# Design review of a minibinder against a YchJ-like protein

The target was the YchJ-like middle NTF2-like domain-containing protein from Legionellales.

Target sequence: MMCPCCSSKTYDACCKSYLDGKQIPPTAEALMRSRYTAYSLANINYIADTMKEQALEGFDSKDAKAWAEQVQWQKLDVLNSHEQEDRATVEFRAYYVYNGKLQVMQENSVFRRILGRWYYIGTA

Starting binder sequence: MKKEKEKYKKIIKKNIEMLEKFGTKTQVEMYKFFFQKLEDKIDKGELEGIEEELEKLKEKVKKYLIKIVKMNGKYEYLEEVKKLD

Predicted complex (target, then binder):
Amino acid sequence: MMCPCCSSKTYDACCKSYLDGKQIPPTAEALMRSRYTAYSLANINYIADTMKEQALEGFDSKDAKAWAEQVQWQKLDVLNSHEQEDRATVEFRAYYVYNGKLQVMQENSVFRRILGRWYYIGTA
Amino acid sequence: MKKEKEKYKKIIKKNIEMLEKFGTKTQVEMYKFFFQKLEDKIDKGELEGIEEELEKLKEKVKKYLIKIVKMNGKYEYLEEVKKLD
Repeated sequence: MMCPCCSSKTYDACCKSYLDGKQIPPTAEALMRSRYTAYSLANINYIADTMKEQALEGFDSKDAKAWAEQVQWQKLDVLNSHEQEDRATVEFRAYYVYNGKLQVMQENSVFRRILGRWYYIGTA
Repeated sequence: MKKEKEKYKKIIKKNIEMLEKFGTKTQVEMYKFFFQKLEDKIDKGELEGIEEELEKLKEKVKKYLIKIVKMNGKYEYLEEVKKLD
């Protein structure tokens, strides 16, 4: 199975070890790709465990699971990535279909590394 | 019935506009998904329980927006967000 994050690697060689908790994503981009893959698989525990600060506000695991399960995840494009020490931004475009209509979400996401782990913090 | 449908759609539109102004893109997309589901039911004429569902979603959105506005220090918008009802 090719990895849902569109890295051109297999799932086993890309996001699986992160979602399984066997390895920590080494970069903010790797975390972001793994979070997209988690959404595509409705693995909401991983989503919840990889957020802090602004990103946590309003988050409801039941709502997120319903959303992730009821849309058809299509594609992820990583447009830009900038990382310096314990701060990073990753700009991406996610494509998904709901009710036969293509939806496109673009975000320049902010990440912080805290005690050696990258977390999604919010929007730039 | 047509007038009631238009009332619900106007409420939904206002909530989405406020979300897009202040919310994070991911959280906004999640709320929009649930509003889209309500609109689908309204368009099909499936109005049983719509008022209750809409009220619950509106309250979640309002609580979220109040918190986000405060976290971002945008207190000048707090009264506008509180009137979202």

All structures and effects on binding are a prediction model's presumably reasonable guesses, and none was measured.

## Helix 2 and its neighbours

The first variant combined T24M and Q36I, which in terms of predicted binding was neither a gain nor a loss relative to the starting sequence. In the loop before helix 2, binder Thr24 had rested against target Gln54, and the longer methionine also reached target Ala55, Tyr120 and Gly122. On helix 2, Ile36 lay against target Tyr98 as glutamine had, while binder Asp40 lost its hydrogen bond to that tyrosine. The wider loop contact brought no net benefit, and neither edit was kept.

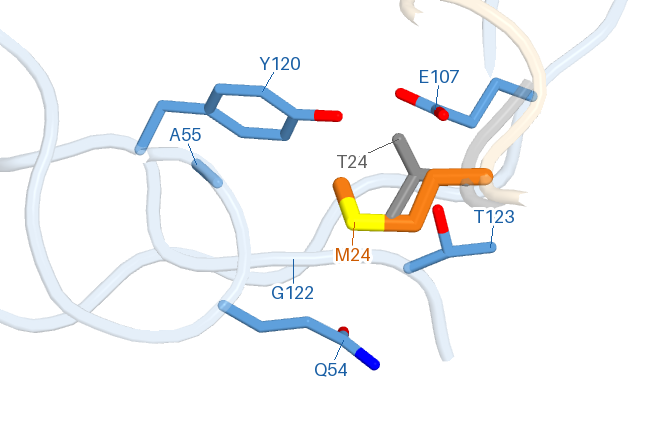
T24M, with the old side chain in gray, the new one in orange, and target residues including Gln54, Ala55, Tyr120 and Gly122 in blue. The close-ups each come from a single predicted structure, whose polar contacts are dashed; the description keeps to bonds found in a majority of the models.

F34L with Q36M, both on helix 2, probably improved binding, according to the model. Binder Leu34 stayed against target Asp63 but no longer reached Ala66, while Met36 added target Gln103 to its contact with Tyr98. Binder Thr26 also gained hydrogen bonds to target Glu107 and Tyr120, although binder Lys25 lost its backbone bond to Glu107. A flexible, nonpolar methionine may suit the surface beside the Tyr98 ring, but neither edit was tested alone. This variant became the parent sequence.

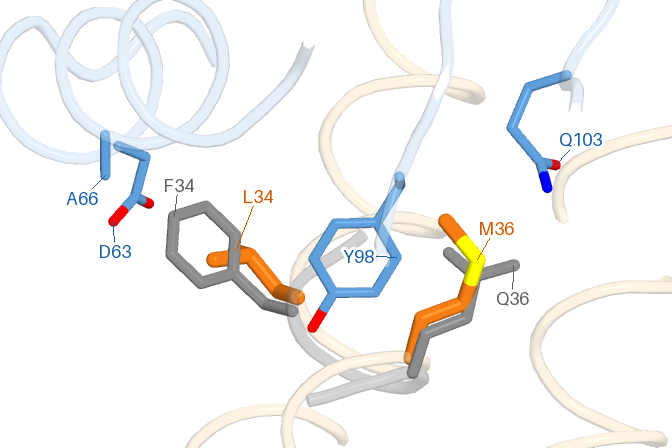
Q36M and F34L with target Asp63, Ala66, Tyr98 and Gln103.

Carrying E29D and K60Q, the binder was predicted to be far weaker than the parent sequence. On helix 2, the shorter Asp29 preserved glutamate's hydrogen bond to target Tyr96 but lost touch with Trp67. On helix 3, Lys60 had formed salt bridges with target Asp60 and Asp63, whereas neutral glutamine found no lasting partner. Lost reach and lost charge could both have contributed, and the pair was dropped.

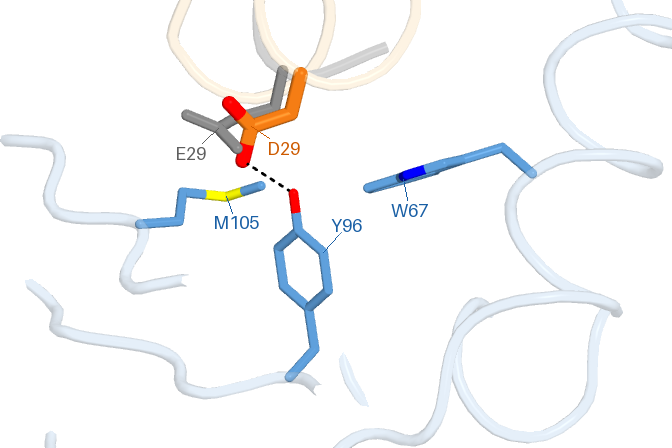
E29D with target Trp67, Tyr96 and Met105.

With K25W and M30Y, both on helix 2, the binder was expected to bind much less tightly. Binder Lys25 had lain along target Met105 and Glu107, and tryptophan spread across target Tyr36, Tyr39, Phe92 and Met105. Binder Tyr30 hydrogen-bonded to target Asp63 but gave up methionine's contacts with Ala64 and Trp67. Binder Thr26 also traded its bonds to target Glu107 and Tyr120 for a bond to Tyr39, suggesting that the bulky rings had reseated the helix. Both edits were discarded.

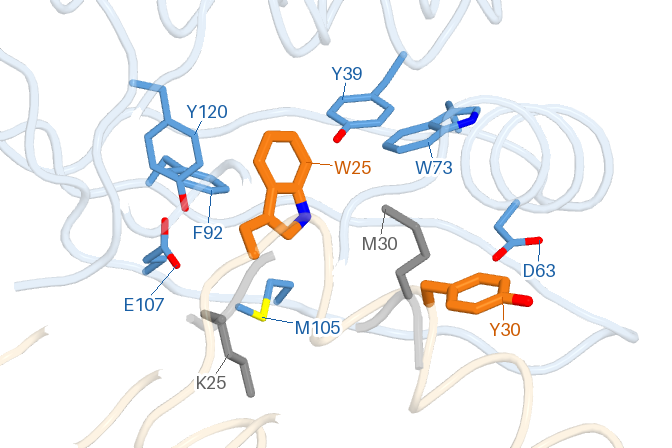
K25W and M30Y among target residues including Tyr39, Asp63, Phe92, Met105 and Glu107.

By the model's reckoning, the Q27K variant was a weaker binder than the parent sequence. Gln27, early in binder helix 2, had nestled against target Gly58 and hydrogen-bonded to its backbone. Lysine bonded to the backbone of target Glu57 instead, and binder Tyr64 lost contact with Gly58 too. The amide seemed to fit this target loop better than a longer, charged side chain, so glutamine stayed.

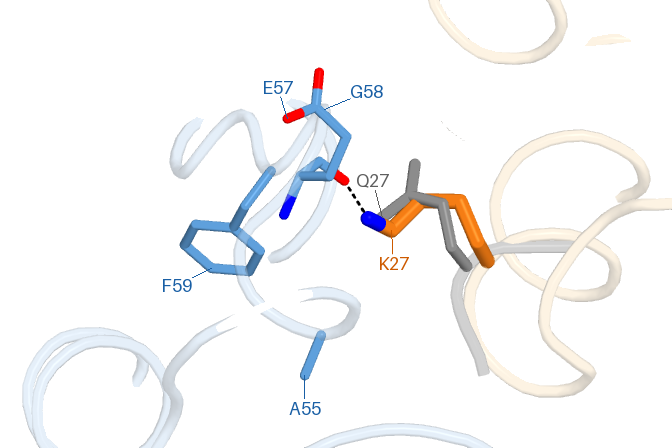
Q27K beside target Ala55, Glu57, Gly58 and Phe59.

## Helix 3 and the flanks of the interface

In terms of modelled binding, Y64W was neither a gain nor a loss relative to the parent sequence. Tyr64 on binder helix 3 had covered target Glu57 and Gly58. Tryptophan left Gly58 but remained against Glu57 and hydrogen-bonded to its backbone. The exchange may simply have balanced out, and it was not adopted.

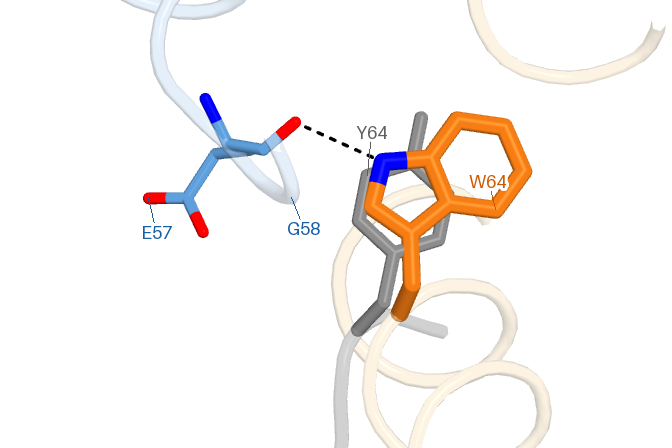
Y64W beside target Glu57 and Gly58.

I68Q, a turn further along helix 3, probably impaired binding, going by the prediction. Isoleucine's packing against target Gln54 became a hydrogen bond, while binder Thr26 lost its bonds to target Glu107 and Tyr120. An amide must shed water to make such a bond, so it may have gained too little to offset the changes elsewhere. Isoleucine was retained.

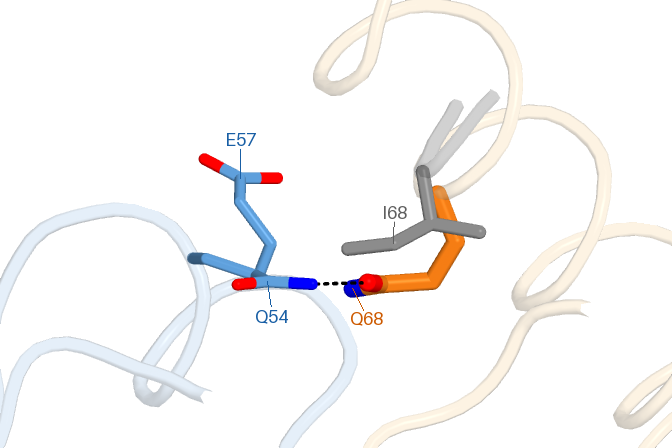
I68Q with target Gln54 and Glu57.

Carrying D40N, the binder was predicted to be about as strong as the parent sequence. Asp40, late in binder helix 2, had hydrogen-bonded to target Tyr98 and Asn99, and asparagine held only Asn99. Neither the negative charge nor the bond to the tyrosine appeared essential. The parent sequence stayed as it was.

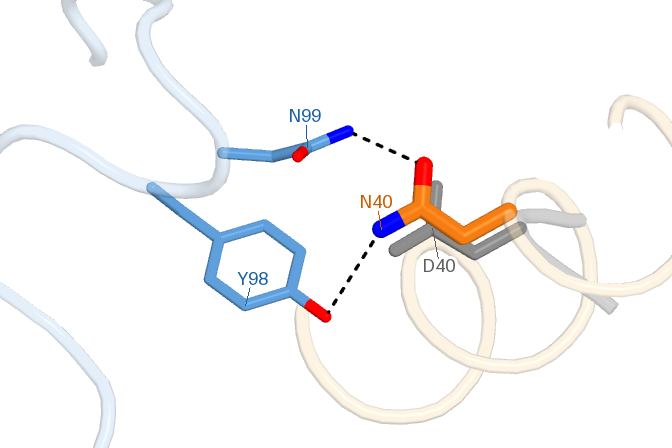
D40N with target Tyr98 and Asn99.

## The start of helix 2 against the target's strands

With T26P, the binder was expected to bind more tightly. Binder Thr26 had hydrogen-bonded to target Glu107 and Tyr120, whereas proline sat against Met105 and Tyr120. The backbone of binder Lys25 switched its bond from target Thr123 to Glu107, and binder Glu29 gained packing against target Tyr96, though binder Lys60 lost its salt bridge to target Asp60. Proline is often comfortable in a helix's first turn, and its rigid ring may have settled this segment against the strands. The edit joined the parent sequence.

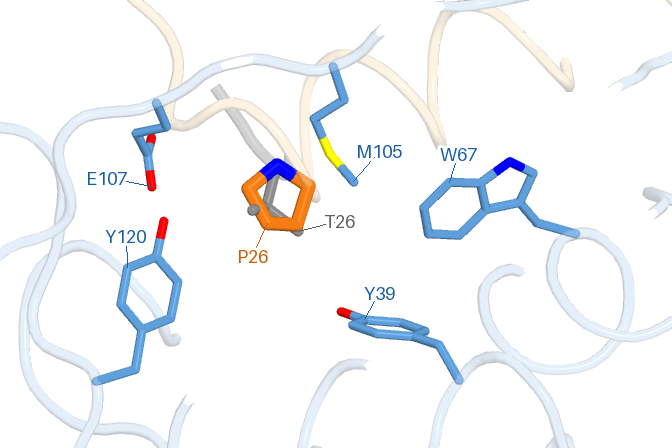
T26P among target Tyr39, Trp67, Met105, Glu107 and Tyr120.

By the model's reckoning, the variant with K25Q and Y31M was weaker than the new parent sequence. Binder Gln25 touched target Thr123 in place of Met105 and Glu107, and the backbone bond to Glu107 disappeared. Position 31 on helix 2 only grazed target Gly58 with either side chain. Binder Gln27 also moved its hydrogen bonding from target Gly58 to Ala55 and Glu57. These shifts may explain the decline, though the edits' shares could not be separated, and neither was kept.

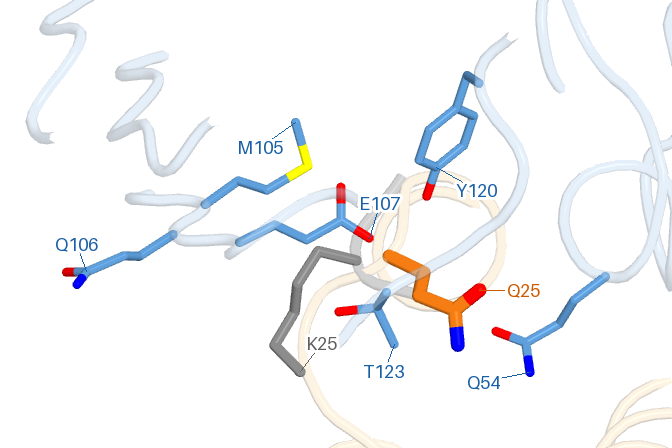
K25Q near target residues including Met105, Glu107 and Thr123.

In terms of predicted binding, K25Q with P26T was a large step backward from the parent sequence. Binder Gln25 held on to target Glu107, backbone bond included, but again left Met105. The restored Thr26 merely brushed the surface that proline had occupied, without recovering its earlier hydrogen bonds. Removing proline likely accounted for some of the loss, given its predicted benefit alone. Lys25 and Pro26 remained in the binder.

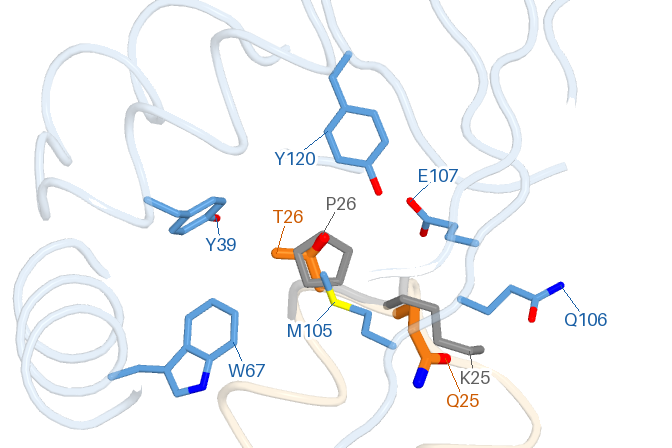
K25Q and P26T with target residues including Met105, Glu107 and Tyr120.

## Around the target's Asp63 and Trp67 and the adjoining loop

E29M probably impaired binding severely, in the model's estimate. Methionine kept glutamate's packing against target Trp67, Tyr96 and Met105 and added Trp73, but the hydrogen bond to Tyr96 was gone. Binder Pro26 also parted from target Met105, and binder Leu34 and Lys60 from target Asp63. The bond to the tyrosine may have positioned the helix in a way that extra nonpolar contact could not. Glutamate stayed.

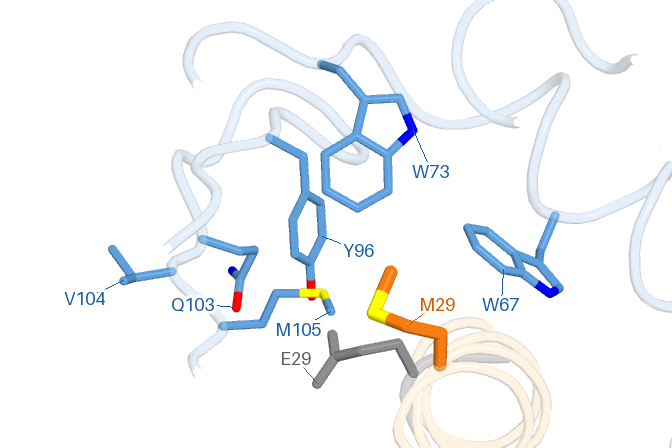
E29M among target residues including Trp67, Trp73, Tyr96 and Met105.

Carrying K60Y, the binder was predicted to be weaker than the parent sequence. Binder Lys60 had formed a salt bridge with target Asp63, whereas tyrosine only skimmed target Gly58, Asp60 and Asp63. With no other contact changing, the likeliest cause was the loss of a positive charge facing this acidic patch. The edit was set aside.

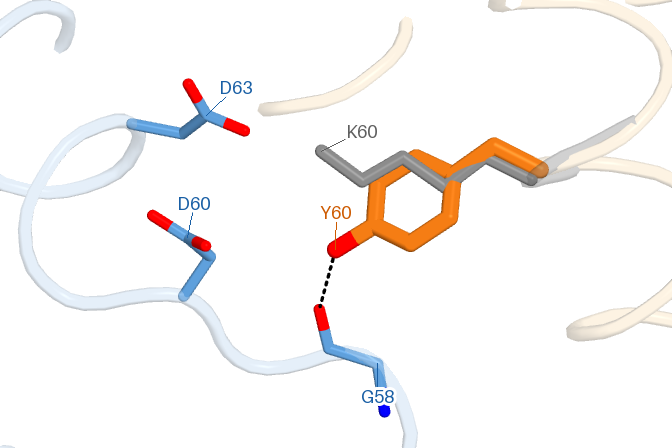
K60Y opposite target Gly58, Asp60 and Asp63.

With E29M and M30Y, the binder was expected to bind far less tightly. Binder Met29 again reached target Trp73 and lacked the bond to Tyr96, while Tyr30 touched target Asp63 and Trp67 as methionine had. E29M alone had already caused a large predicted loss, so this showed only that the tyrosine did not rescue it. Neither edit was carried forward.

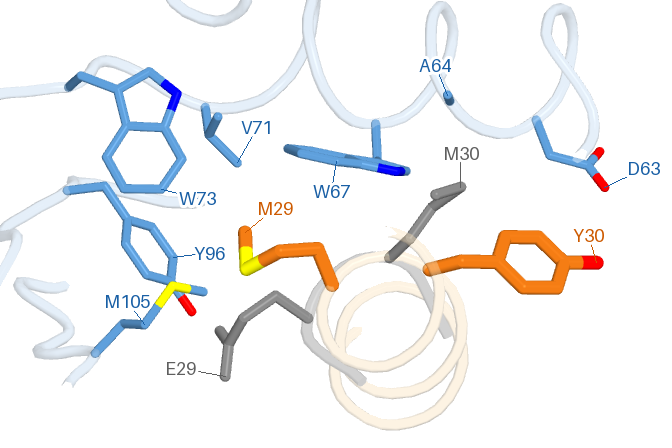
E29M and M30Y with target residues including Asp63, Trp67, Trp73 and Tyr96.

By the model's reckoning, the variant with Y64F and I68A was about as good a binder as the parent sequence. On helix 3, Phe64 kept target Glu57 but not Gly58, and the small Ala68 gave up isoleucine's contacts with target Gln54 and Glu57. Either that packing mattered little, or new contacts from binder Thr24 to target Tyr120 and Thr123 compensated. This suggested that the earlier I68Q result involved more than losing isoleucine. The parent sequence was unchanged.

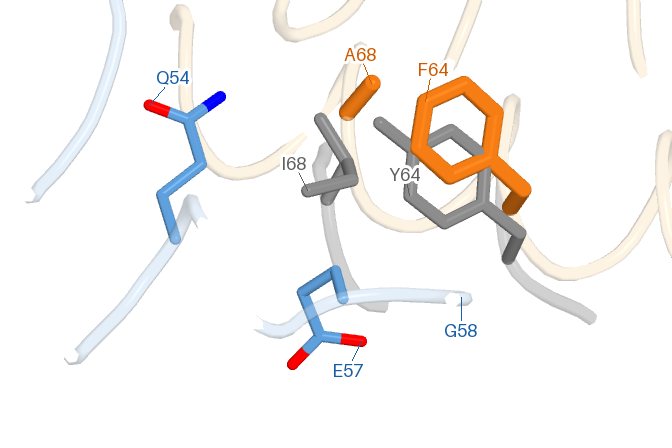
Y64F and I68A beside target Gln54, Glu57 and Gly58.

In terms of computed binding, M30Q with L34F was an improvement over the parent sequence. Binder Met30 had touched target Asp63 and Trp67, and glutamine lay against Ala64 and Trp67. Binder position 34 returned to phenylalanine and still met target Asp63. A slim polar side chain next to a broad ring may suit this partly polar target helix, but the modest contact changes did not clearly explain the gain or single out either edit. Both were kept.

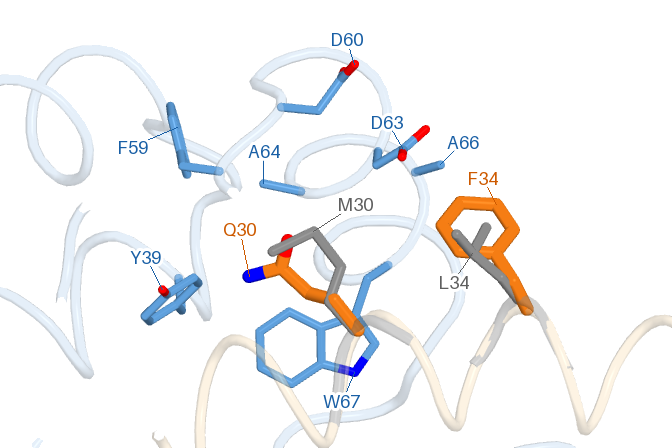
M30Q and L34F with target residues including Asp63, Ala64, Ala66 and Trp67.

## The interface as a whole

That variant was the best overall. It differed from the start by T26P, M30Q and Q36M, and was predicted to bind far better, with a confidently modelled interface.

Final binder sequence: MKKEKEKYKKIIKKNIEMLEKFGTKPQVEQYKFFFMKLEDKIDKGELEGIEEELEKLKEKVKKYLIKIVKMNGKYEYLEEVKKLD

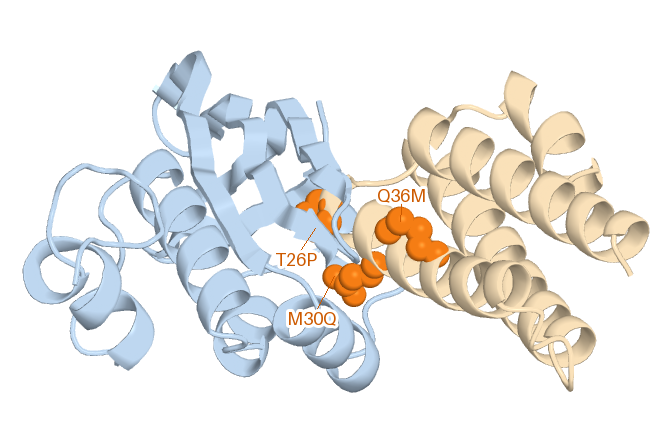
The whole final complex, with the target in pale blue, the binder in pale orange, and side chains that differ from the start as orange spheres.

The predictions favored a binder anchored through helix 2. Single edits supported a rigid Pro26 against target Met105 and Tyr120, the Gln27 amide at the backbone of target Gly58, Glu29 hydrogen-bonded to target Tyr96 and, from helix 3, a positive Lys60 opposite target Asp63. Paired edits gave less direct support to binder Lys25 along target Met105 and Glu107, Gln30 with Phe34 on the target's helix, and Met36 beside target Tyr98 and Gln103. Binder Phe33 lay on the patch around target Trp67 and Tyr98, and binder Lys37 bonded to target Gln70, but neither was varied.

Binder positions 24, 40 and 64 tolerated the substitutions tried, and position 68 accepted alanine alongside Y64F, but not glutamine. The predictions argued against lysine at binder position 27, methionine at 29, an uncharged residue at 60, and bulky aromatics at 25 and 30 together. Added contact was not enough when it displaced the interactions that appeared to seat helix 2.